# Designing a minibinder for CheY

Our target is CheY from Anaerosolibacter, a response regulator of the two-component system behind bacterial chemotaxis.

Target sequence: MENRDVIIVNDSKFETRILKDILFKLGMNPLISDEYMILRDIKHHRPFMVIVNYILEDSTGDRIIEEIKRKAPKTVCILSSSNLLLMKDFSSSPIDQIMKTPITIDKMKEILKGYLPKKNNQCIKCGKIIQDDFNICPYCGTQLKIRA

The site centres on a target helix that presents hydrophobic Phe14, Ile18 and Ile22 among charged Lys13, Arg17, Asp21 and Lys25. Around it lie Asp11, Ser12, Ser82 and Pro102 in loops, and Ile105 and Asp106 on another helix. Our binder has 70 residues and three helices.

Starting binder: GLDYEAMPDAEADRELDIAISAEVDKEGGAWKDALSRIANAFKKKAKEQGSKEYAKLAEDIEKALRLINN

A model of the two together, with the target as the first chain:
């Protein structure tokens, strides 16, 4: 299966737990890092996406994303915040998208589907995001391809 | 004694994850009320069981609630 690793960098344990649960339910592999370890963890895991919170203990998420993109320019970097942030305020930053937290599972699904490299659908039974060419859901075993 | 088999922090963390997972399934927009209910339940458990871990989690939830409300 394609790379489904998503690293979360957020100093709130509750926002992290919410994101982890949402990502897991959508068929991603959520991993937890912090602002101090993120560059090592990027090198080690090579995730397709990182979700970095704007407010961190010693830095801000946009500065962290600049460092990530210098080392891993193909990694999708999402800036998250509990406050409303606007992309126009970060126009010089290599941020791919801004996400307001707490996010709904449906909104997270739409974000993920837009960045996953292969054409994808949602499993009708378990709700995980799966590749269109699967005949059987690899997560719950449901038969997916039925002739119309 | 030295019995570490009943570690309340592992149980409390799992219980919190289950509660969060249930609220994820209900859609957003109710998170403030849901977190308040979870915090209150964990405060009650902390008092009834003398558990510092449930008390700690309840306090952490209330801190998160203050940030969301502001």
């Amino acid at each position: 299966m394609e790379n489904r690793d998503v690293i979360i960098v957020n100093d709130s344990k509750f926002e992290t737990r919410i994101l982890k649960d949402i990502l897991f339910k959508l068929g991603m592999n959520p991993l937890i890092s912090d602002e101090y370890m993120i560059l090592r963890d990027i090198k080690h895991h090579r995730p397709f996406m990182v979700i970095v919170n704007y407010i961190l203990e010693d830095s801000t998420g946009d500065r962290i994303i600049e460092e990530i993109k210098r080392k891993a320019p193909k990694t999708v970097c999402i800036l998250s915040s509990s406050n409303l942030l606007l992309m126009k305020d970060f126009s010089s930053s290599p941020i791919d998208q801004i996400m307001k937290t707490p996010i709904t599972i449906d909104k997270m699904k739409e974000i993920l589907k837009g960045y996953l490299p292969k054409k994808n659908n949602q499993c009708i039974k378990c709700g995980k995001i799966i590749q269109d060419d699967f005949n059987i859901c690899p997560y719950c075993g449901t038969q997916l391809k039925i002739r119309a | 004694g030295l019995d570490y088999e009943a570690m309340p922090d592992a149980e409390a963390d799992r219980e919190l994850d289950i509660a969060i997972s249930a609220e994820v399934d209900k859609e957003g927009g109710a998170w403030k009320d849901a977190l308040s209910r979870i915090a209150n339940a964990f405060k009650k458990k902390a008092k009834e069981q003398g558990s510092k871990e449930y008390a700690k989690l309840a306090e952490d939830i209330e801190k998160a609630l203050r940030l969301i409300n502001n």

Every structure and outcome here comes from computational prediction, and real binding may differ. We build each variant on the running best, initially the starting binder, and compare the two.

## Across the first and third helices

We begin with S21Q/E27R/I61Y, which is predicted to bind less tightly than the running best. Before the mutations, binder Ser21 hydrogen-bonds to target Lys25, binder Ile61 rests against target Phe14, and binder Glu27 sits near the like-charged target Asp106. Arginine might seem a natural answer to that repulsion, but the variant cannot be placed reliably on the target, so we cannot say which mutation hurts.

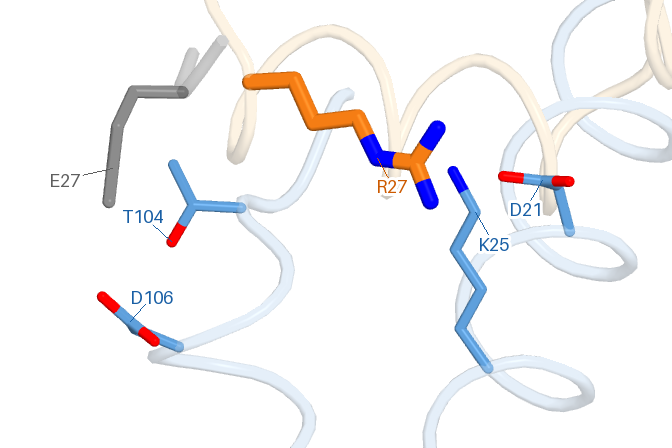
E27R, with the variant laid onto the earlier pose near target Asp21, Lys25, Thr104 and Asp106; old side chains are gray, new ones orange and target residues blue. Each close-up shows one of several predicted models, with close polar atoms joined by dashes; a bond that most other predictions lack is treated as absent in the text.

For L16Y/D25G/A64I, predicted binding is lower. In the running best, binder Leu16 lies against target Phe14 and Arg17, binder Ala64 touches that same Phe14, and binder Asp25 forms a salt bridge with target Lys25. Glycine gives up that charge and tends to loosen helices, but with the variant's placement uncertain, this is only one possible cause. We keep the starting binder.

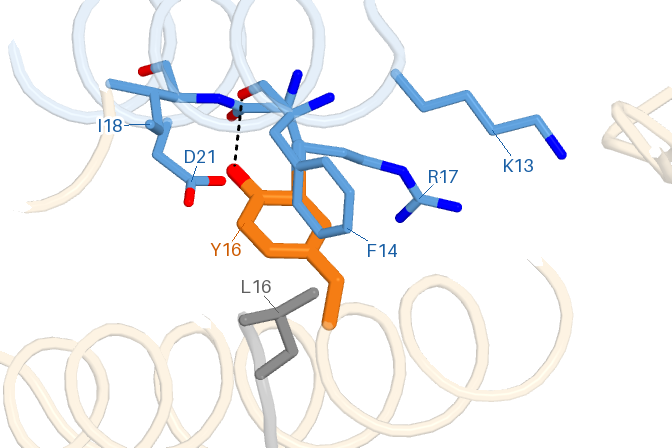
L16Y beside target Lys13, Phe14, Arg17, Ile18 and Asp21.

The E23M/K63R/I68V variant's modelled binding far outperforms the running best. None of the original side chains holds a steady contact with the target, and neither do the new Arg63 and Val68. Binder Met23, however, reaches target Ile18, a suitable partner for a flexible, nonpolar chain.

Elsewhere, binder Ile20 gains target Phe14, and binder Glu53 forms a salt bridge with target Lys13. Binder Trp31 leaves target Ile18 and Pro102, and the repulsion between binder Glu27 and target Asp106 disappears. This comparison cannot divide the credit, and we carry all three mutations forward.

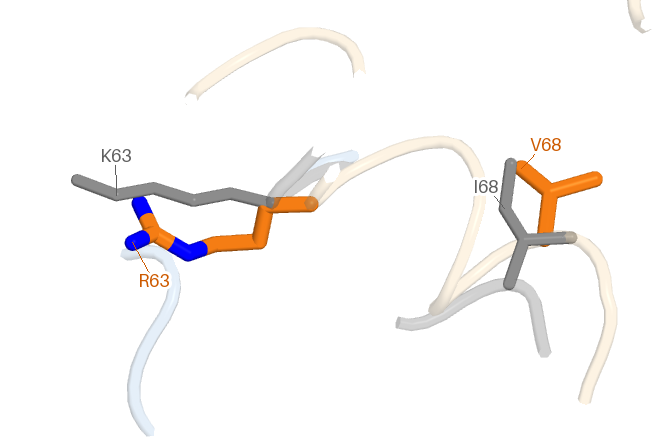
I68V and K63R, with the old binder laid onto the new pose and no target residue close enough to draw.

## The third helix, from Asp11 to Pro102 on the target

The A64H variant shows improved predicted binding. Alanine at this spot on the binder's third helix touches only target Phe14, whereas histidine also reaches target Pro102. Flat rings sit well against both phenylalanine and proline, so the gain plausibly comes from spanning the two. His64 joins the running best.

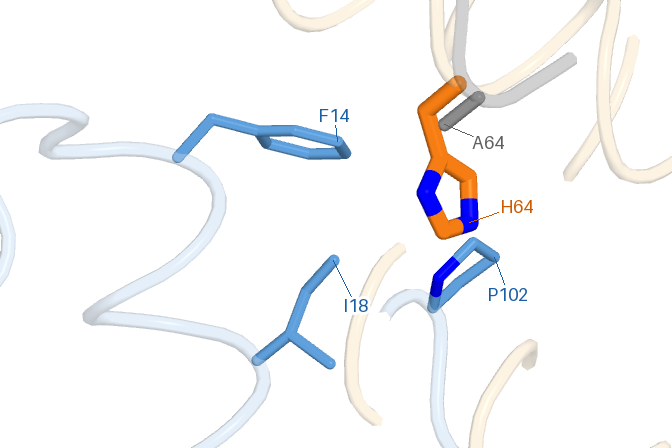
A64H with target Phe14, Ile18 and Pro102.

Our summary for K56R: a neutral change in predicted binding. Binder Lys56 only grazes target Asp11 and Ser12, while arginine makes a salt bridge with that aspartate. Meanwhile binder Leu35 loses contact with target Phe14. The two effects may cancel, or an exposed salt bridge may be worth little. We keep lysine.

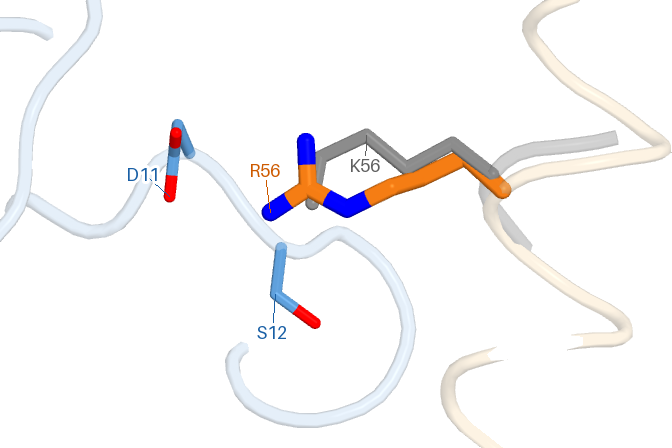
K56R beside target Asp11 and Ser12.

Taken alone, V68I is expected to bind about as tightly as the running best. Restoring the longer isoleucine lets this third-helix position touch target Pro102, which valine does not steadily do here. The extra contact brings no evident benefit, so valine stays.

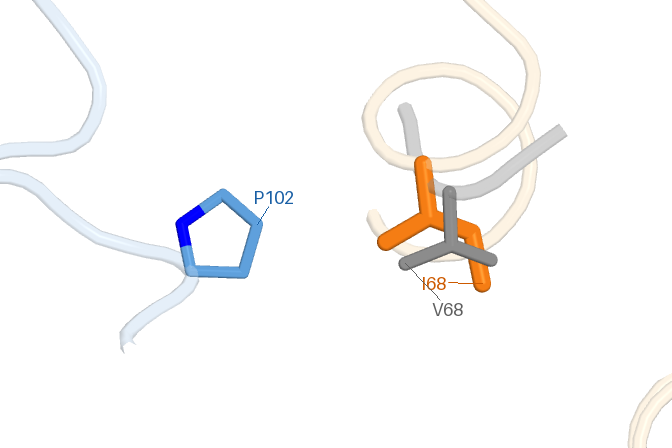
V68I next to target Pro102.

For H64F/L67M, computed binding holds steady. Binder Phe64 keeps histidine's contacts with target Phe14 and Pro102 and adds Ile18. Binder Met67 keeps leucine's contact with target Pro102 and adds Ser82. This fits the idea that either ring serves at position 64, although the mutations come as a pair. We adopt neither.

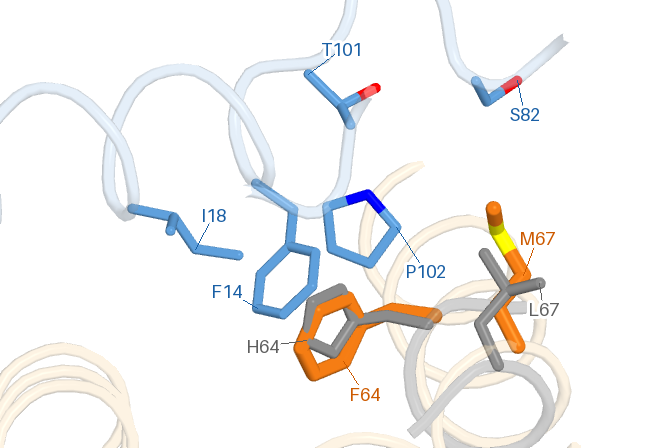
H64F and L67M among target Phe14, Ile18, Ser82, Thr101 and Pro102.

## The middle of the first helix

The I20L variant's predicted binding underperforms the running best. Binder Ile20 nestles among target Phe14, Arg17, Ile18 and Asp21. Leucine keeps the others but loses Asp21, and binder Leu35 also comes away from target Phe14. These side chains are equally large and both nonpolar, so I infer that shape matters here. Isoleucine stays.

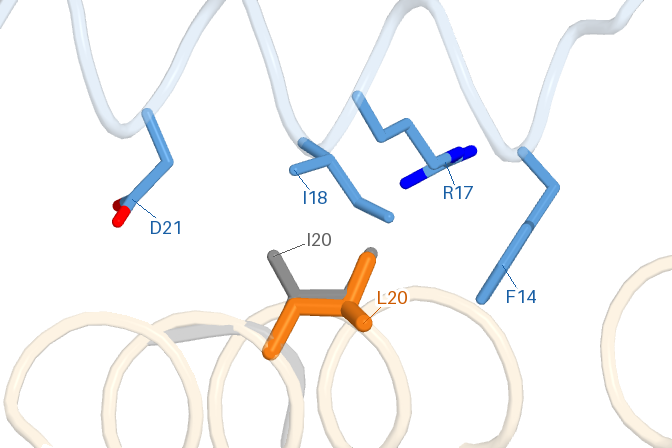
I20L amid target Phe14, Arg17, Ile18 and Asp21.

The D17E variant shows essentially unchanged binding in the prediction. Binder Asp17 forms a salt bridge with target Arg17, which the longer glutamate merely brushes. Perhaps keeping a negative charge nearby is enough, or the bridge contributes little. We stay with aspartate.

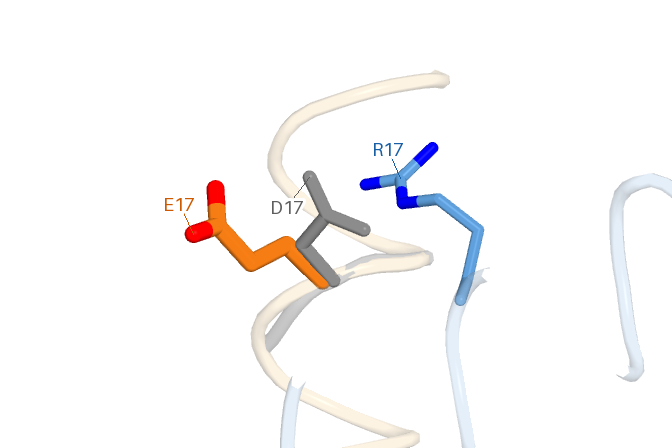
D17E opposite target Arg17.

Our summary for I20Q/M23L: a large predicted setback. Binder Leu23 still touches target Ile18, as methionine does. Binder Gln20, though, hydrogen-bonds to target Asp21 and abandons isoleucine's contacts with Phe14, Arg17 and Ile18.

The binder shifts, and its Ser21 loses its hydrogen bonding to target Lys25. Binder Val24 trades target Ile22 for Lys25, and binder Arg63 finds a hydrogen bond to target Ser82. I suspect the lost nonpolar fit at position 20, but cannot exclude a cost from Leu23. We discard both.

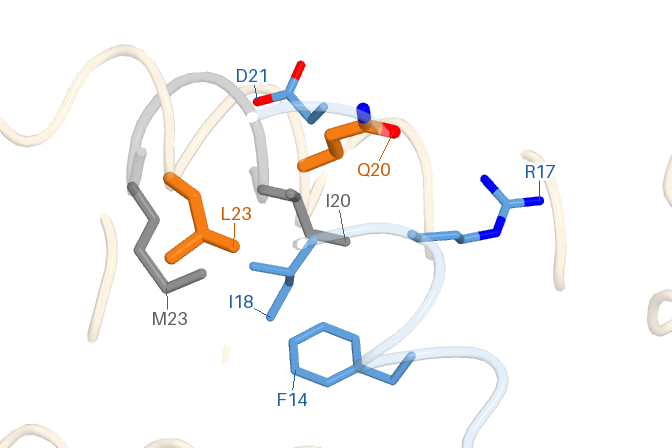
I20Q and M23L with target Phe14, Arg17, Ile18 and Asp21.

Taken as a whole, D17E/I20D is predicted to bind far less tightly than the running best. No dependable arrangement emerges, so we cannot trace what becomes of binder Asp17's salt bridge or Ile20's contacts. Since D17E alone is neutral, I20D is the likely cause. It would put a negative charge against target Phe14 and Ile18, close to the target's own Asp21. We leave this variant behind.

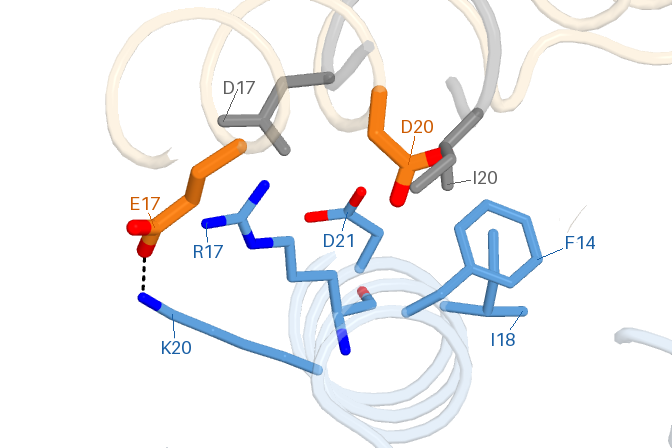
I20D and D17E near target Phe14, Arg17, Ile18, Lys20 and Asp21.

## The hydrophobic patch and its polar rim

For E53D, predicted binding is about the same. At this third-helix position, the shorter aspartate preserves glutamate's salt bridge with target Lys13, whose flexible side chain can probably accommodate either length. We retain glutamate.

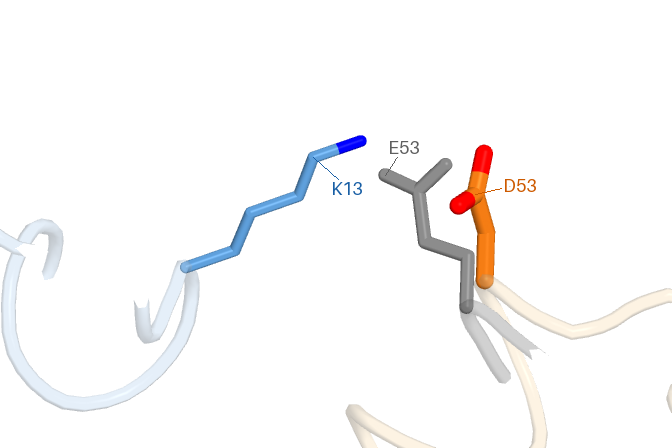
E53D facing target Lys13.

The I20T/S21F/L57K variant's modelled binding falls far short of the running best. Binder Thr20 is branched like isoleucine, but smaller and polar: it keeps target Phe14 and Arg17 and hydrogen-bonds to Asp21, yet loses Ile18. Binder Phe21 leans against target Lys25 without serine's hydrogen bonding. Binder Lys57 gives up leucine's contacts with target Lys13 and Phe14.

Binder Val24 gains target Lys25, and binder Lys56 pairs with target Asp11, but these apparently do not compensate. Any of the mutations could contribute to the loss, and we keep none.

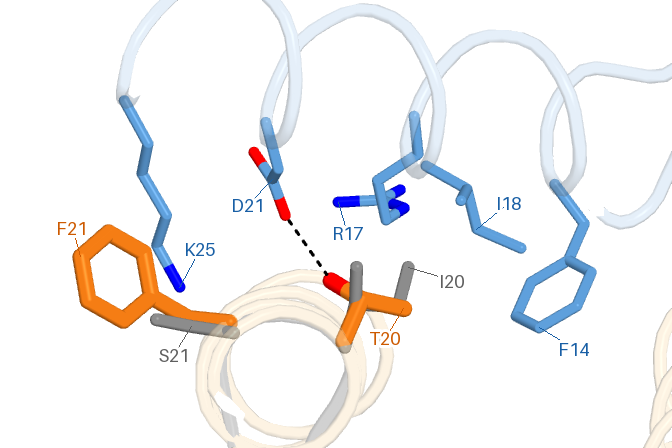
I20T and S21F with target Phe14, Arg17, Ile18, Asp21 and Lys25.

The M23E variant shows greatly reduced predicted binding. Restoring the original glutamate removes this first-helix position's contact with target Ile18, and the binder moves. Its Trp31 returns to target Ile18 and Pro102, and its Ser21 hydrogen-bonds to target Asp21. However, binder Ile20 loses target Phe14 and Asp21, and binder Asp25 fits less closely against target Lys25.

This single reversal suggests that methionine accounts for much of the earlier gain from E23M/K63R/I68V, probably by covering target Ile18 and holding the neighbouring helix turn in place. Methionine stays.

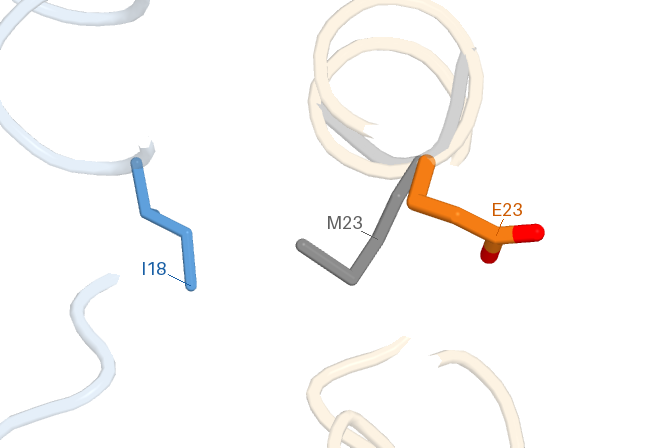
M23E beside target Ile18.

Our summary for D25M/K56Q/D60N: a large setback in computed binding. All three mutations remove a charge. Binder Met25 only skims target Lys25, where aspartate makes a salt bridge. Binder Gln56 loses lysine's faint contact with target Asp11 and Ser12. Binder Asn60 lacks aspartate's hydrogen bond to target Ser12 and has only glancing contact with Phe14.

The binder also slips, losing the backbone hydrogen bond between its Ser21 and target Lys25. These polar contacts may collectively position it, though we cannot single one out. The running best stands.

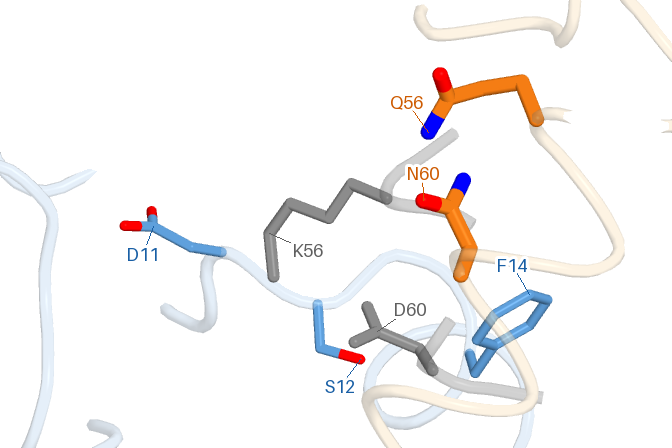
D60N and K56Q near target Asp11, Ser12 and Phe14.

## The near end of the first helix

Taken alone, D13P is expected to bind about as tightly as the running best. Binder Asp13 forms a salt bridge with target Arg17, while proline makes no lasting target contact. Proline often disrupts helices, but may be tolerated this close to a helix's beginning, and the bridge appears dispensable. We keep aspartate.

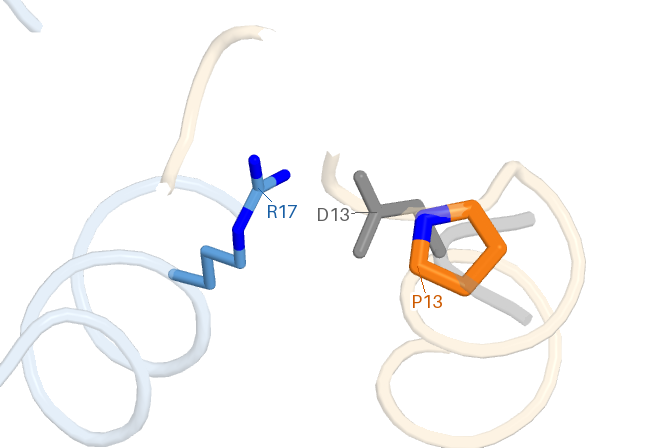
D13P near target Arg17.

For A12L/A19V, predicted binding is higher. Neither first-helix position touches the target steadily, before or after. The only new contact is between binder Val24 and target Lys25, which also appears in poorer variants and so does not explain the gain. The larger side chains might steady the binder itself, but that is speculation. We carry both forward.

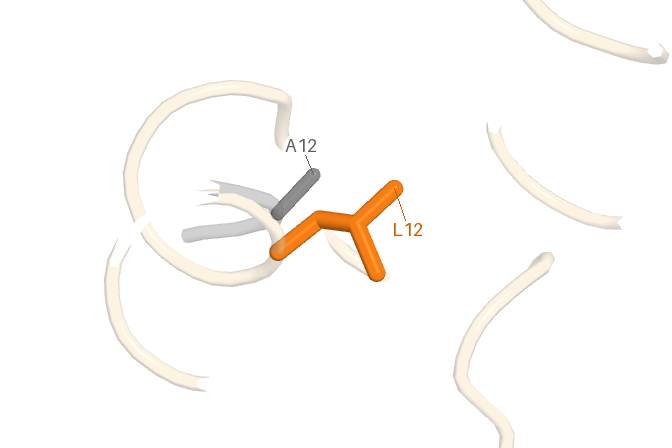
A12L, with no target residue close enough to draw.

## The whole interface

That variant is our best overall, combining A12L/A19V/E23M/K63R/A64H/I68V. Its interface is modelled with confidence, and its predicted binding is far better than the starting binder's.

Final binder: GLDYEAMPDAELDRELDIVISAMVDKEGGAWKDALSRIANAFKKKAKEQGSKEYAKLAEDIERHLRLVNN

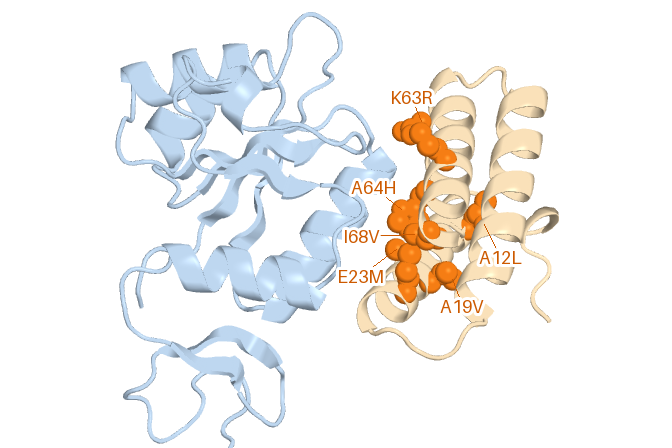
The final complex, with the target pale blue, the binder pale orange and side chains that differ from the start as orange spheres.

So what does this target want? The predictions favor close nonpolar coverage of its Phe14 and Ile18. On the binder, that means isoleucine at position 20, methionine at 23, and a ring such as histidine at 64 reaching toward target Pro102. Binder Leu16, Leu35, Leu57 and Ile61 also surround target Phe14, while binder Val24 covers target Ile22 and Ile105.

Around that core, the predictions favor retaining binder Ser21 and Asp25 against target Lys25, and binder Asp60 against target Ser12, though the evidence comes from combined mutations. Either acidic side chain serves at binder positions 17 and 53, and positions 13, 56 and 68 tolerate the substitutions tried.

The modelled results argue against polar side chains or even leucine at binder position 20, glutamate at 23, and stripping several rim charges at once. Extra contacts at the edge do not necessarily help, so give priority to the fit over the target's Phe14 and Ile18.